A tyrosine on one helix of the target, a DUF86 domain-containing protein from a candidate division WOR-3 bacterium, lay amid a site of nonpolar side chains and charged neighbours. An 86-residue helical minibinder was modelled against it. All structures and binding effects here were computed, and would need experiments to confirm them.

Target sequence: MDVAGFKEVYETMQKNIEEIKTVAEKLNKYSPEDQIKLCEKIKYLFYGLAKTLVDIGNKIIVENDYRQPLNNADVFISLAEHEIINSNLIPGIKKAVLVIPKVMQSNSQEVIAIIKESMESICKCLDSFAVYYDLKEKGI

Starting binder: SESEAEKEKKIEEAKKEIADILMELFNNGDERQSKKLDAILAKHFDKLGDALDDVEKRLEILKEFKDEFKALMKKIKEEEEKEEKQ

Co-folded model of the target and the binder:
């Protein structure tokens, strides 16, 4: 994937991250009807964030001819082995990916909890990809 | 009523079954199948949001959702079998 293609994906993900944060912060203030609708929307957006990280990770693995991952969590282990992401992100990213099936079962309170537990790891992983594609300066 | 309690149990069972299928599809889809998965998810999350607390509509949507996921999973397995023979 070239830098221009990644930039478009990156900007879309940043928009979605901000929408999820805004909705999650205010969800309990909406009507019960709106809470149901917004809850389903942020489930879809959260799934899309996790899937997009896996998709980007697989593209990096293919581009560099790294070991084929065993599953989606293993994508991130491979990336950490090759210093694309910091290995300290692995626990949080694995948790975010493993929670995807549970999202379908989640009520609004559970969705908010999942987001609070996962969003920092998602954001840091996305920033690591932005550094890899030369879109951002390496942060310390 | 017990009818409402039984329906809610069926909803939870359907969600659990769908979650298992979704994890398999999430792990095993290629990019082409992944786009089909996205389209199915977008449609059914939207329908579930519009159904609100209507238990009958939610059950119908979850059944349709499960059927579409199973059909997609079948397609993936068929393609994997062809690739293994090549």
């Amino acid at each position: 994937m070239d830098v221009a293609g990644f930039k478009e994906v990156y900007e879309t993900m940043q928009k979605n991250i901000e929408e999820i944060k805004t909705v999650a912060e205010k969800l309990n203030k909406y009507s019960p009807e709106d809470q149901i609708k917004l809850c389903e929307k942020i489930k879809y957006l959260f799934y899309g964030l996790a899937k997009t990280l896996v998709d980007i990770g697989n593209k990096i693995i293919v581009e560099n001819d790294y070991r084929q991952p065993l599953n989606n969590a293993d994508v991130f282990i491979s990336l950490a082995e090759h210093e694309i992401i910091n290995s300290n992100l692995i626990p949080g990213i694995k948790k975010a990916v493993l929670v995807i099936p549970k999202v379908m079962q989640s009520n609004s309170q559970e969705v908010i909890a999942i987001i609070k537990e996962s969003m920092e790891s998602i954001c840091k992983c996305l920033d690591s990809f932005a550094v890899y594609y030369d879109l951002k300066e390496k942060g310390i | 009523s017990e009818s409402e309690a039984e329906k809610e149990k069926k909803i939870e069972e359907a969600k659990k079954e769908i979650a298992d299928i979704l994890m398999e599809l999430f792990n095993n889809g290629d990019e082409r199948q992944s786009k089909k998965l996205d389209a199915i998810l977008a449609k059914h999350f939207d329908k579930l949001g519009d159904a609100l607390d209507d238990v009958e509509k939610r059950l119908e949507i979850l059944k349709e959702f499960k059927d579409e996921f199973k059909a997609l999973m079948k397609k993936i397995k068929e393609e994997e079998e062809k690739e293994e023979k090549q």

## Round 1

Leu22→Gln was likely a setback. Leu22, on the binder's first helix, had rested against target Met104, and with glutamine no reliable binding pose emerged. A polar amide probably suited this greasy contact poorly. The starting design remained the running best.

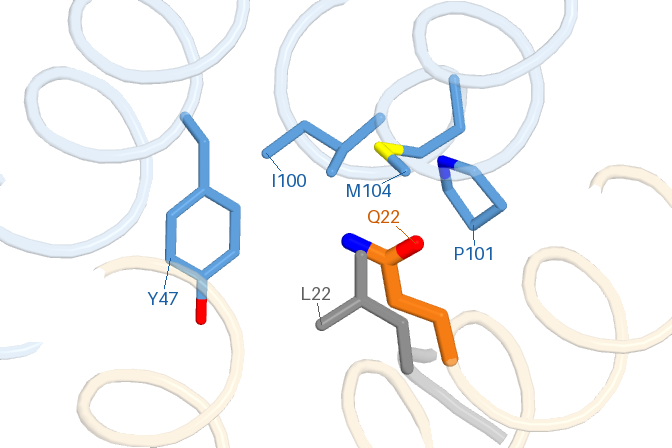
Leu22→Gln, with the old side chain in gray, the new in orange, and target Tyr47, Ile100, Pro101 and Met104 in blue. These views use one predicted model apiece and draw its polar contacts as dashes; the text counts only contacts that most of the models share.

## Round 2

With Ala19→Ser + Ser34→Asp + Ala42→Lys, binding would probably have been improved. On the first helix, Ser19 kept alanine's contact with target Pro101, hydrogen-bonded to its backbone and reached Met104. On the second, Asp34 turned a hydrogen bond with target Lys51 into a salt bridge, though near the like-charged Asp55, while Lys42 lay against target Tyr44 as alanine had. The new polar contacts may have helped, but no single mutation could be credited. All three were carried forward.

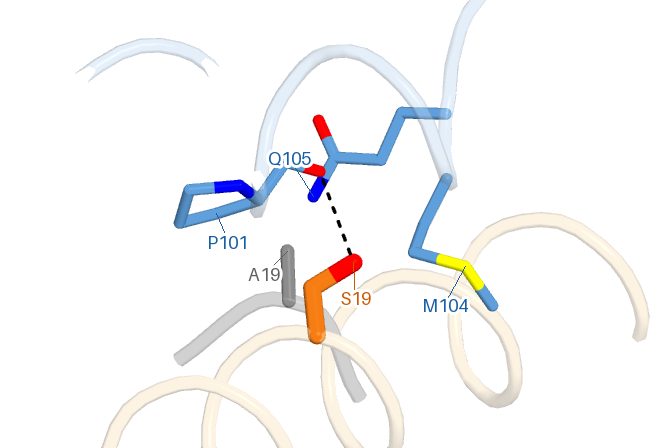
Ala19→Ser beside target Pro101, Met104 and Gln105.

## Round 3

Lys16→Asp + Glu31→Leu + Asp34→Glu was expected to leave binding about as it was. Binder position 16 only grazed target Gln105 either way. Glu31, on the second helix, barely reached target Lys59 at this stage, and leucine found no lasting partner. Glu34 preserved the salt bridge to target Lys51. Little seemed to have been traded, and none of the three was kept.

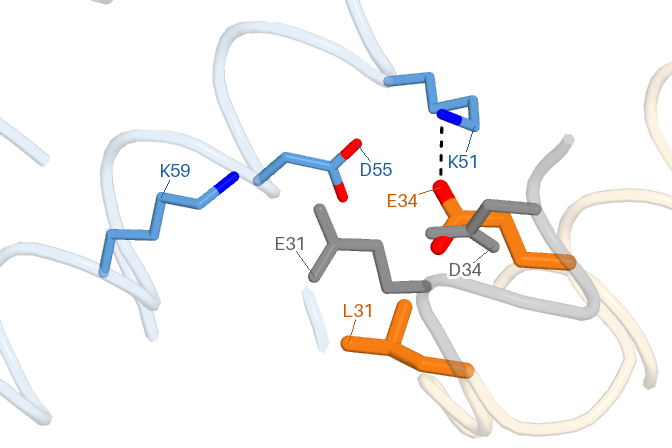
Asp34→Glu and Glu31→Leu near target Lys51, Asp55 and Lys59.

## Round 4

Arg58→Glu: binder likely tighter than the running best. Neither side chain, on the third helix, held a steady contact with the target. Binder Asp53 newly touched target Ile36, but the contacts offered no direct explanation. Glu58 was kept.

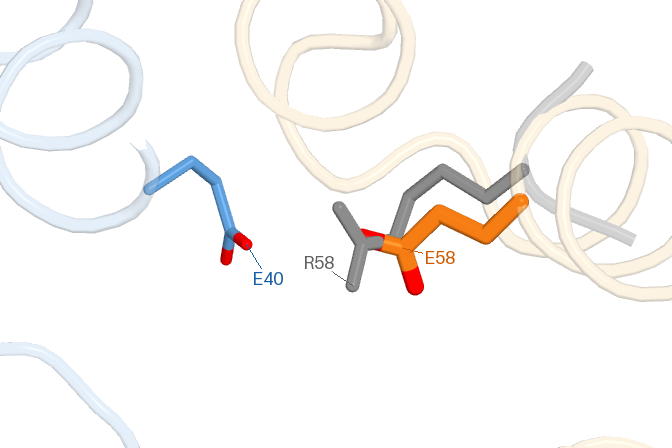
Arg58→Glu with target Glu40.

## Round 5

Phe26→Leu was likely an improvement. From the first helix, the ring had spanned target Tyr47, Ala50, Lys51, Val54, Asn72, Val97 and Ile100. Leucine retained Tyr47, Lys51 and Asn72, and binder Met23 reached target Val97. The smaller hydrophobe may have fitted more comfortably despite touching less. Leu26 joined the running best.

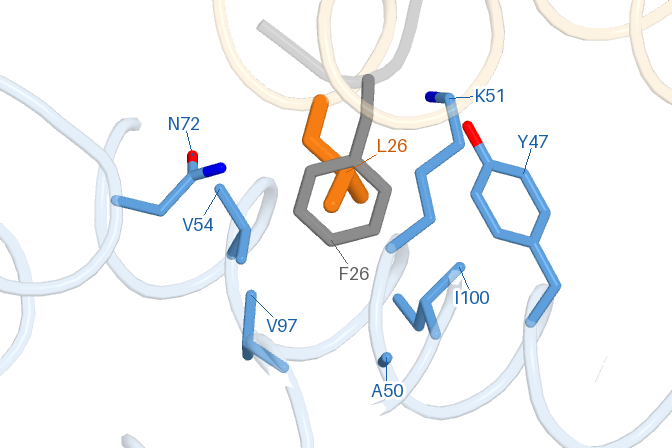
Phe26→Leu among target Tyr47, Lys51, Val54, Asn72 and Val97.

## Round 6

Had Glu58→Arg been made, binding would probably have improved. Where glutamate had no steady partner, the restored arginine formed a salt bridge with target Glu40, while the contacts gained by binder Met23 and Asp53 lapsed. Arginine had lacked this bridge going into round 4, so its value perhaps depended on the pose with Leu26. Arg58 was carried forward.

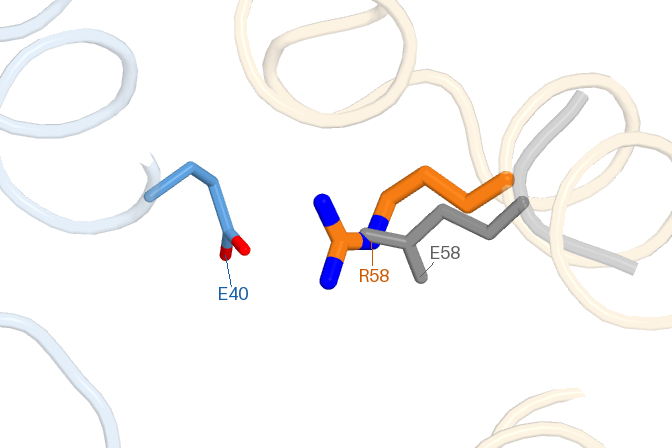
Glu58→Arg with target Glu40.

## Round 7

Leu26→Trp was expected to weaken binding greatly. Leucine by now touched target Val54 too and made a backbone hydrogen bond to Tyr47. Tryptophan lost that bond and spread onto target Ala50, Val97, Ile100 and Pro101, while binder Leu22 lost its own hold on Tyr47. Despite new hydrogen bonds to target Asn72 and Val97, its bulk probably shifted the helix, consistent with leucine outranking phenylalanine. Leu26 stayed.

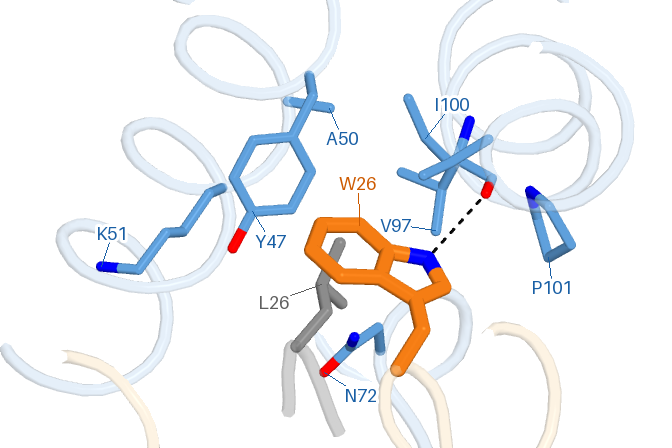
Leu26→Trp among target Tyr47, Asn72, Val97, Ile100 and Pro101.

## Round 8

Met23→Gln: binder likely far looser than the running best. Methionine, on the first helix, had covered target Ile100 and Pro101; glutamine kept only Pro101, and binder Leu22 again came off target Tyr47. This nonpolar patch apparently offered an amide little in return for shedding water. Met23 was retained.

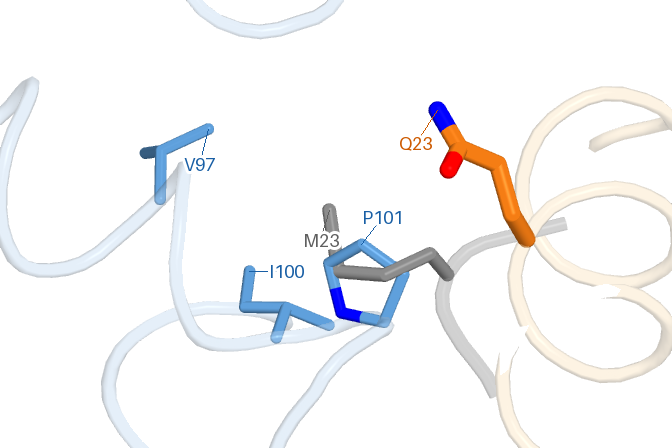
Met23→Gln beside target Val97, Ile100 and Pro101.

## Round 9

Lys15→Ala was likely a setback. Both residues touched target Gln105 from the first helix, and alanine removed a positive charge near target Lys43. However, binder Arg58 now approached that lysine, and binder Leu37 lost target Lys51, so the cost may have been indirect. The mutation was dropped.

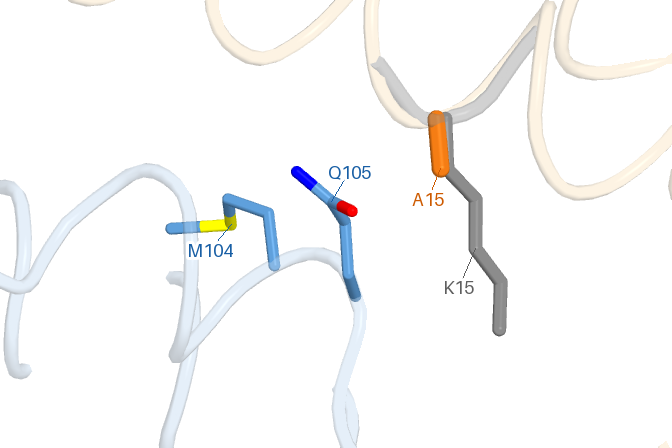
Lys15→Ala near target Met104 and Gln105.

## Round 10

With Leu22→Ala, binding would probably have been severely compromised. Leucine had nestled against target Tyr47 and Met104, with a backbone hydrogen bond to the tyrosine; the alanine variant could not be placed with confidence. Together with round 1, this suggested a need for both size and nonpolar character. Leu22 stayed.

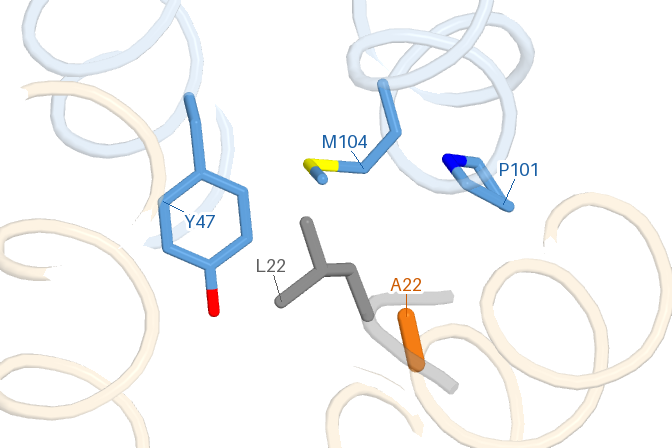
Leu22→Ala beside target Tyr47, Pro101 and Met104.

## Round 11

Phe45→Tyr was expected to weaken binding. Both rings, on the second helix, lay against target Glu40, Lys43, Tyr44 and Met104, so the contacts did not explain the difference. Partly burying the added hydroxyl was one possible cost. Phe45 was retained.

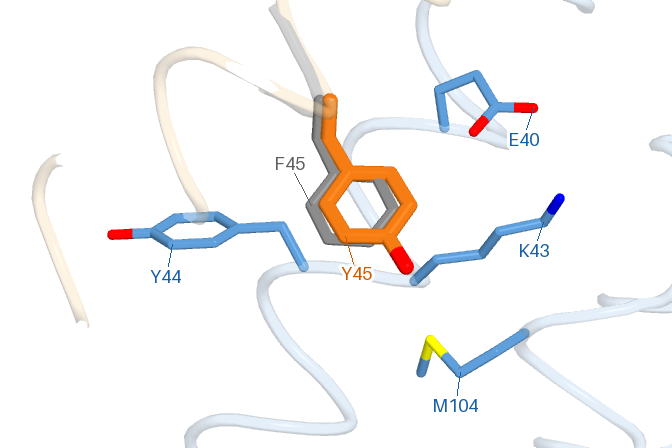
Phe45→Tyr among target Glu40, Lys43, Tyr44 and Met104.

## Round 12

Leu41→Val: binder likely much looser than the running best. Valine, on the second helix, still met target Tyr44 and Tyr47, but binder residues 22 and 26 lost their backbone hydrogen bonds to Tyr47, and Met23 left target Ile100. The shorter, β-branched side chain may have failed to brace that tyrosine against the first helix. It was not kept.

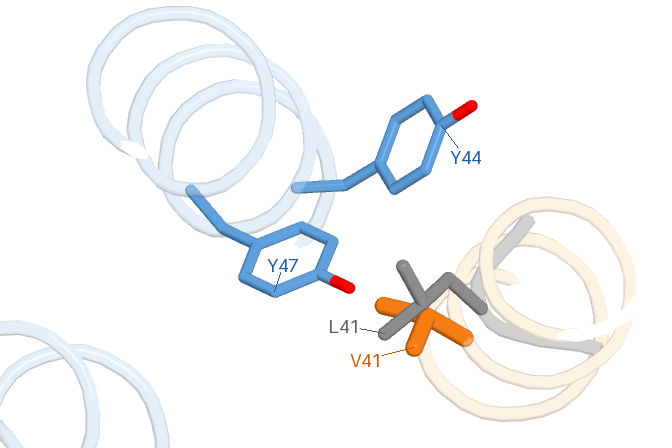
Leu41→Val against target Tyr44 and Tyr47.

## Round 13

Lys16→Leu + Asp34→Ser + Lys42→Arg was likely a major setback. Leu16 still only brushed target Gln105, and Arg42 still lay on target Tyr44, though binder Asp38 no longer packed there. Ser34 gave up the salt bridge to target Lys51 and found no replacement. That loss was a plausible cause, but it was not isolated. All three were discarded.

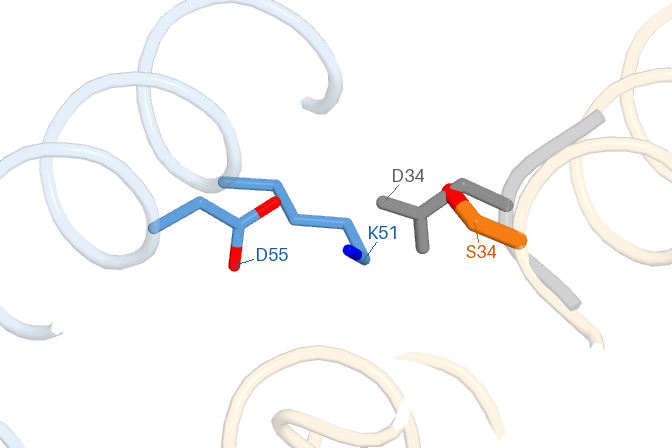
Asp34→Ser near target Lys51 and Asp55.

## Round 14

Had Leu52→Met been made, binding would probably have suffered. From a binder loop, leucine had touched target Glu33, Ile36 and Lys37, whereas methionine met only Glu33. Binder Leu26 also lost its hydrogen bond to target Tyr47. The branched side chain seemed to fit the patch better and was retained.

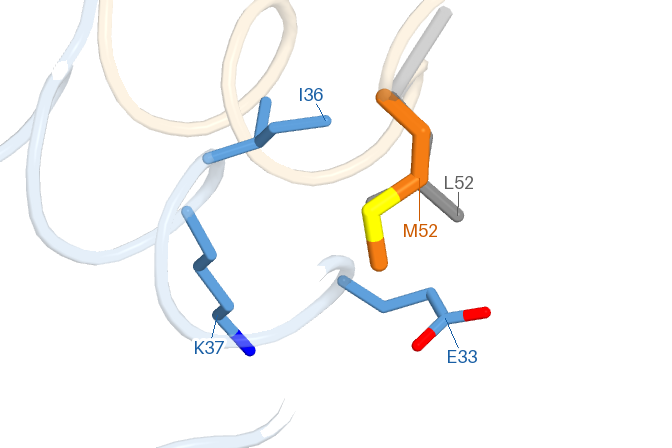
Leu52→Met beside target Glu33, Ile36 and Lys37.

## Round 15

Glu31→Trp was expected to weaken binding sharply. In the running best, Glu31 formed a salt bridge with target Lys59. Tryptophan merely skimmed target Asp55 and Asn72, and binder Leu22 lost target Tyr47. Leucine had been tolerated among the round 3 mutations, when the bridge was absent, so the lost bridge, the added bulk or both could have mattered. Glu31 stayed.

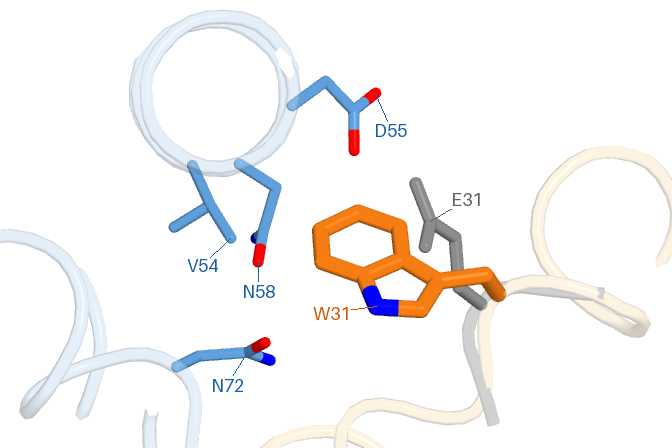
Glu31→Trp, with the old binder laid onto the new pose, near target Val54, Asp55, Asn58 and Asn72.

## Round 16

Leu52→Lys: binder likely looser than the running best. Lysine gained a salt bridge with target Glu33 but, like methionine, lost Ile36 and Lys37. The charge pair apparently did not repay the lost packing, and leucine remained.

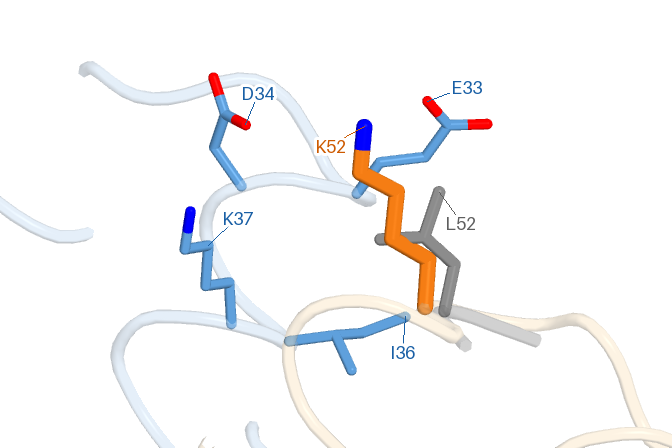
Leu52→Lys near target Glu33, Asp34, Ile36 and Lys37.

## Round 17

Phe45→Met was likely a large setback. Methionine held target Glu40 and Tyr44 but lost Lys43 and Met104, while binder Leu26 lost its hydrogen bond to target Tyr47 and its contact with Val54. A flexible chain probably could not cover the surface as the flat ring had. Phe45 stayed.

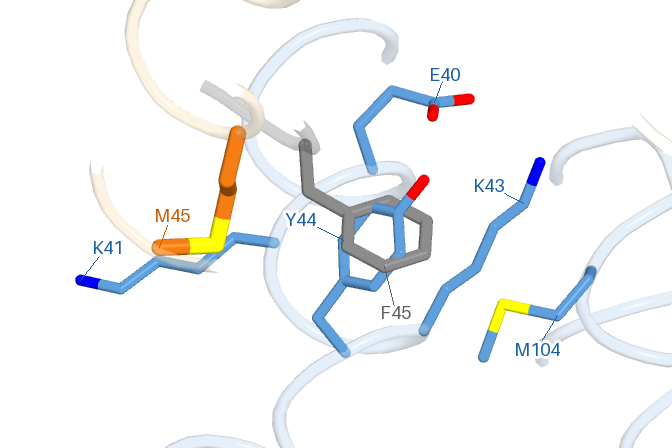
Phe45→Met among target Glu40, Lys43, Tyr44 and Met104.

## The resulting design

The overall best came from round 6 and carried Ala19→Ser + Phe26→Leu + Ser34→Asp + Ala42→Lys, with position 58 back at arginine. It was predicted to bind far better than the start, through a confidently modelled interface.

Final binder: SESEAEKEKKIEEAKKEISDILMELLNNGDERQDKKLDAILKKHFDKLGDALDDVEKRLEILKEFKDEFKALMKKIKEEEEKEEKQ

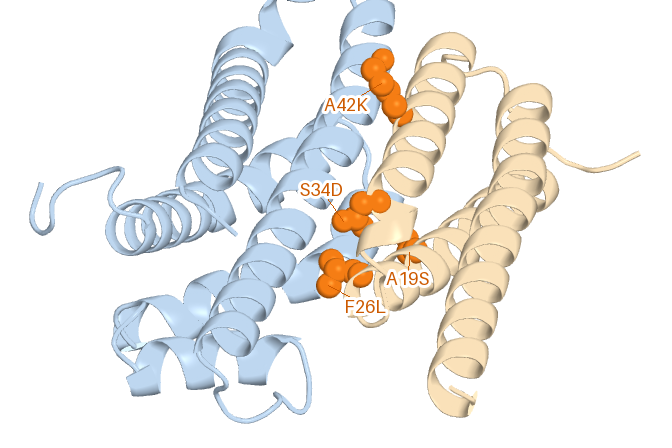
The final complex, with the target in pale blue, the binder in pale orange, and side chains differing from the start as orange spheres.

The predictions favored a closely fitted nonpolar core: binder Leu22, Leu26 and Leu41 around target Tyr47, Met23 on target Ile100 and Pro101, Phe45 against target Tyr44 and Met104, and Leu52 on target Ile36 and Lys37. Around that core, they favored designs that kept Lys15 and paired binder Glu31, Asp34 and Arg58 with target Lys59, Lys51 and Glu40, respectively, although Asp34 was never tested alone and the preference at 58 varied with context.

They disfavored polar groups at binder positions 22, 23, 45 and 52, shorter side chains at 22 and 41, methionine at 45 and 52, and tryptophan at 26 and 31. At position 26 in particular, they favored a modest leucine over larger rings that touched more of the target.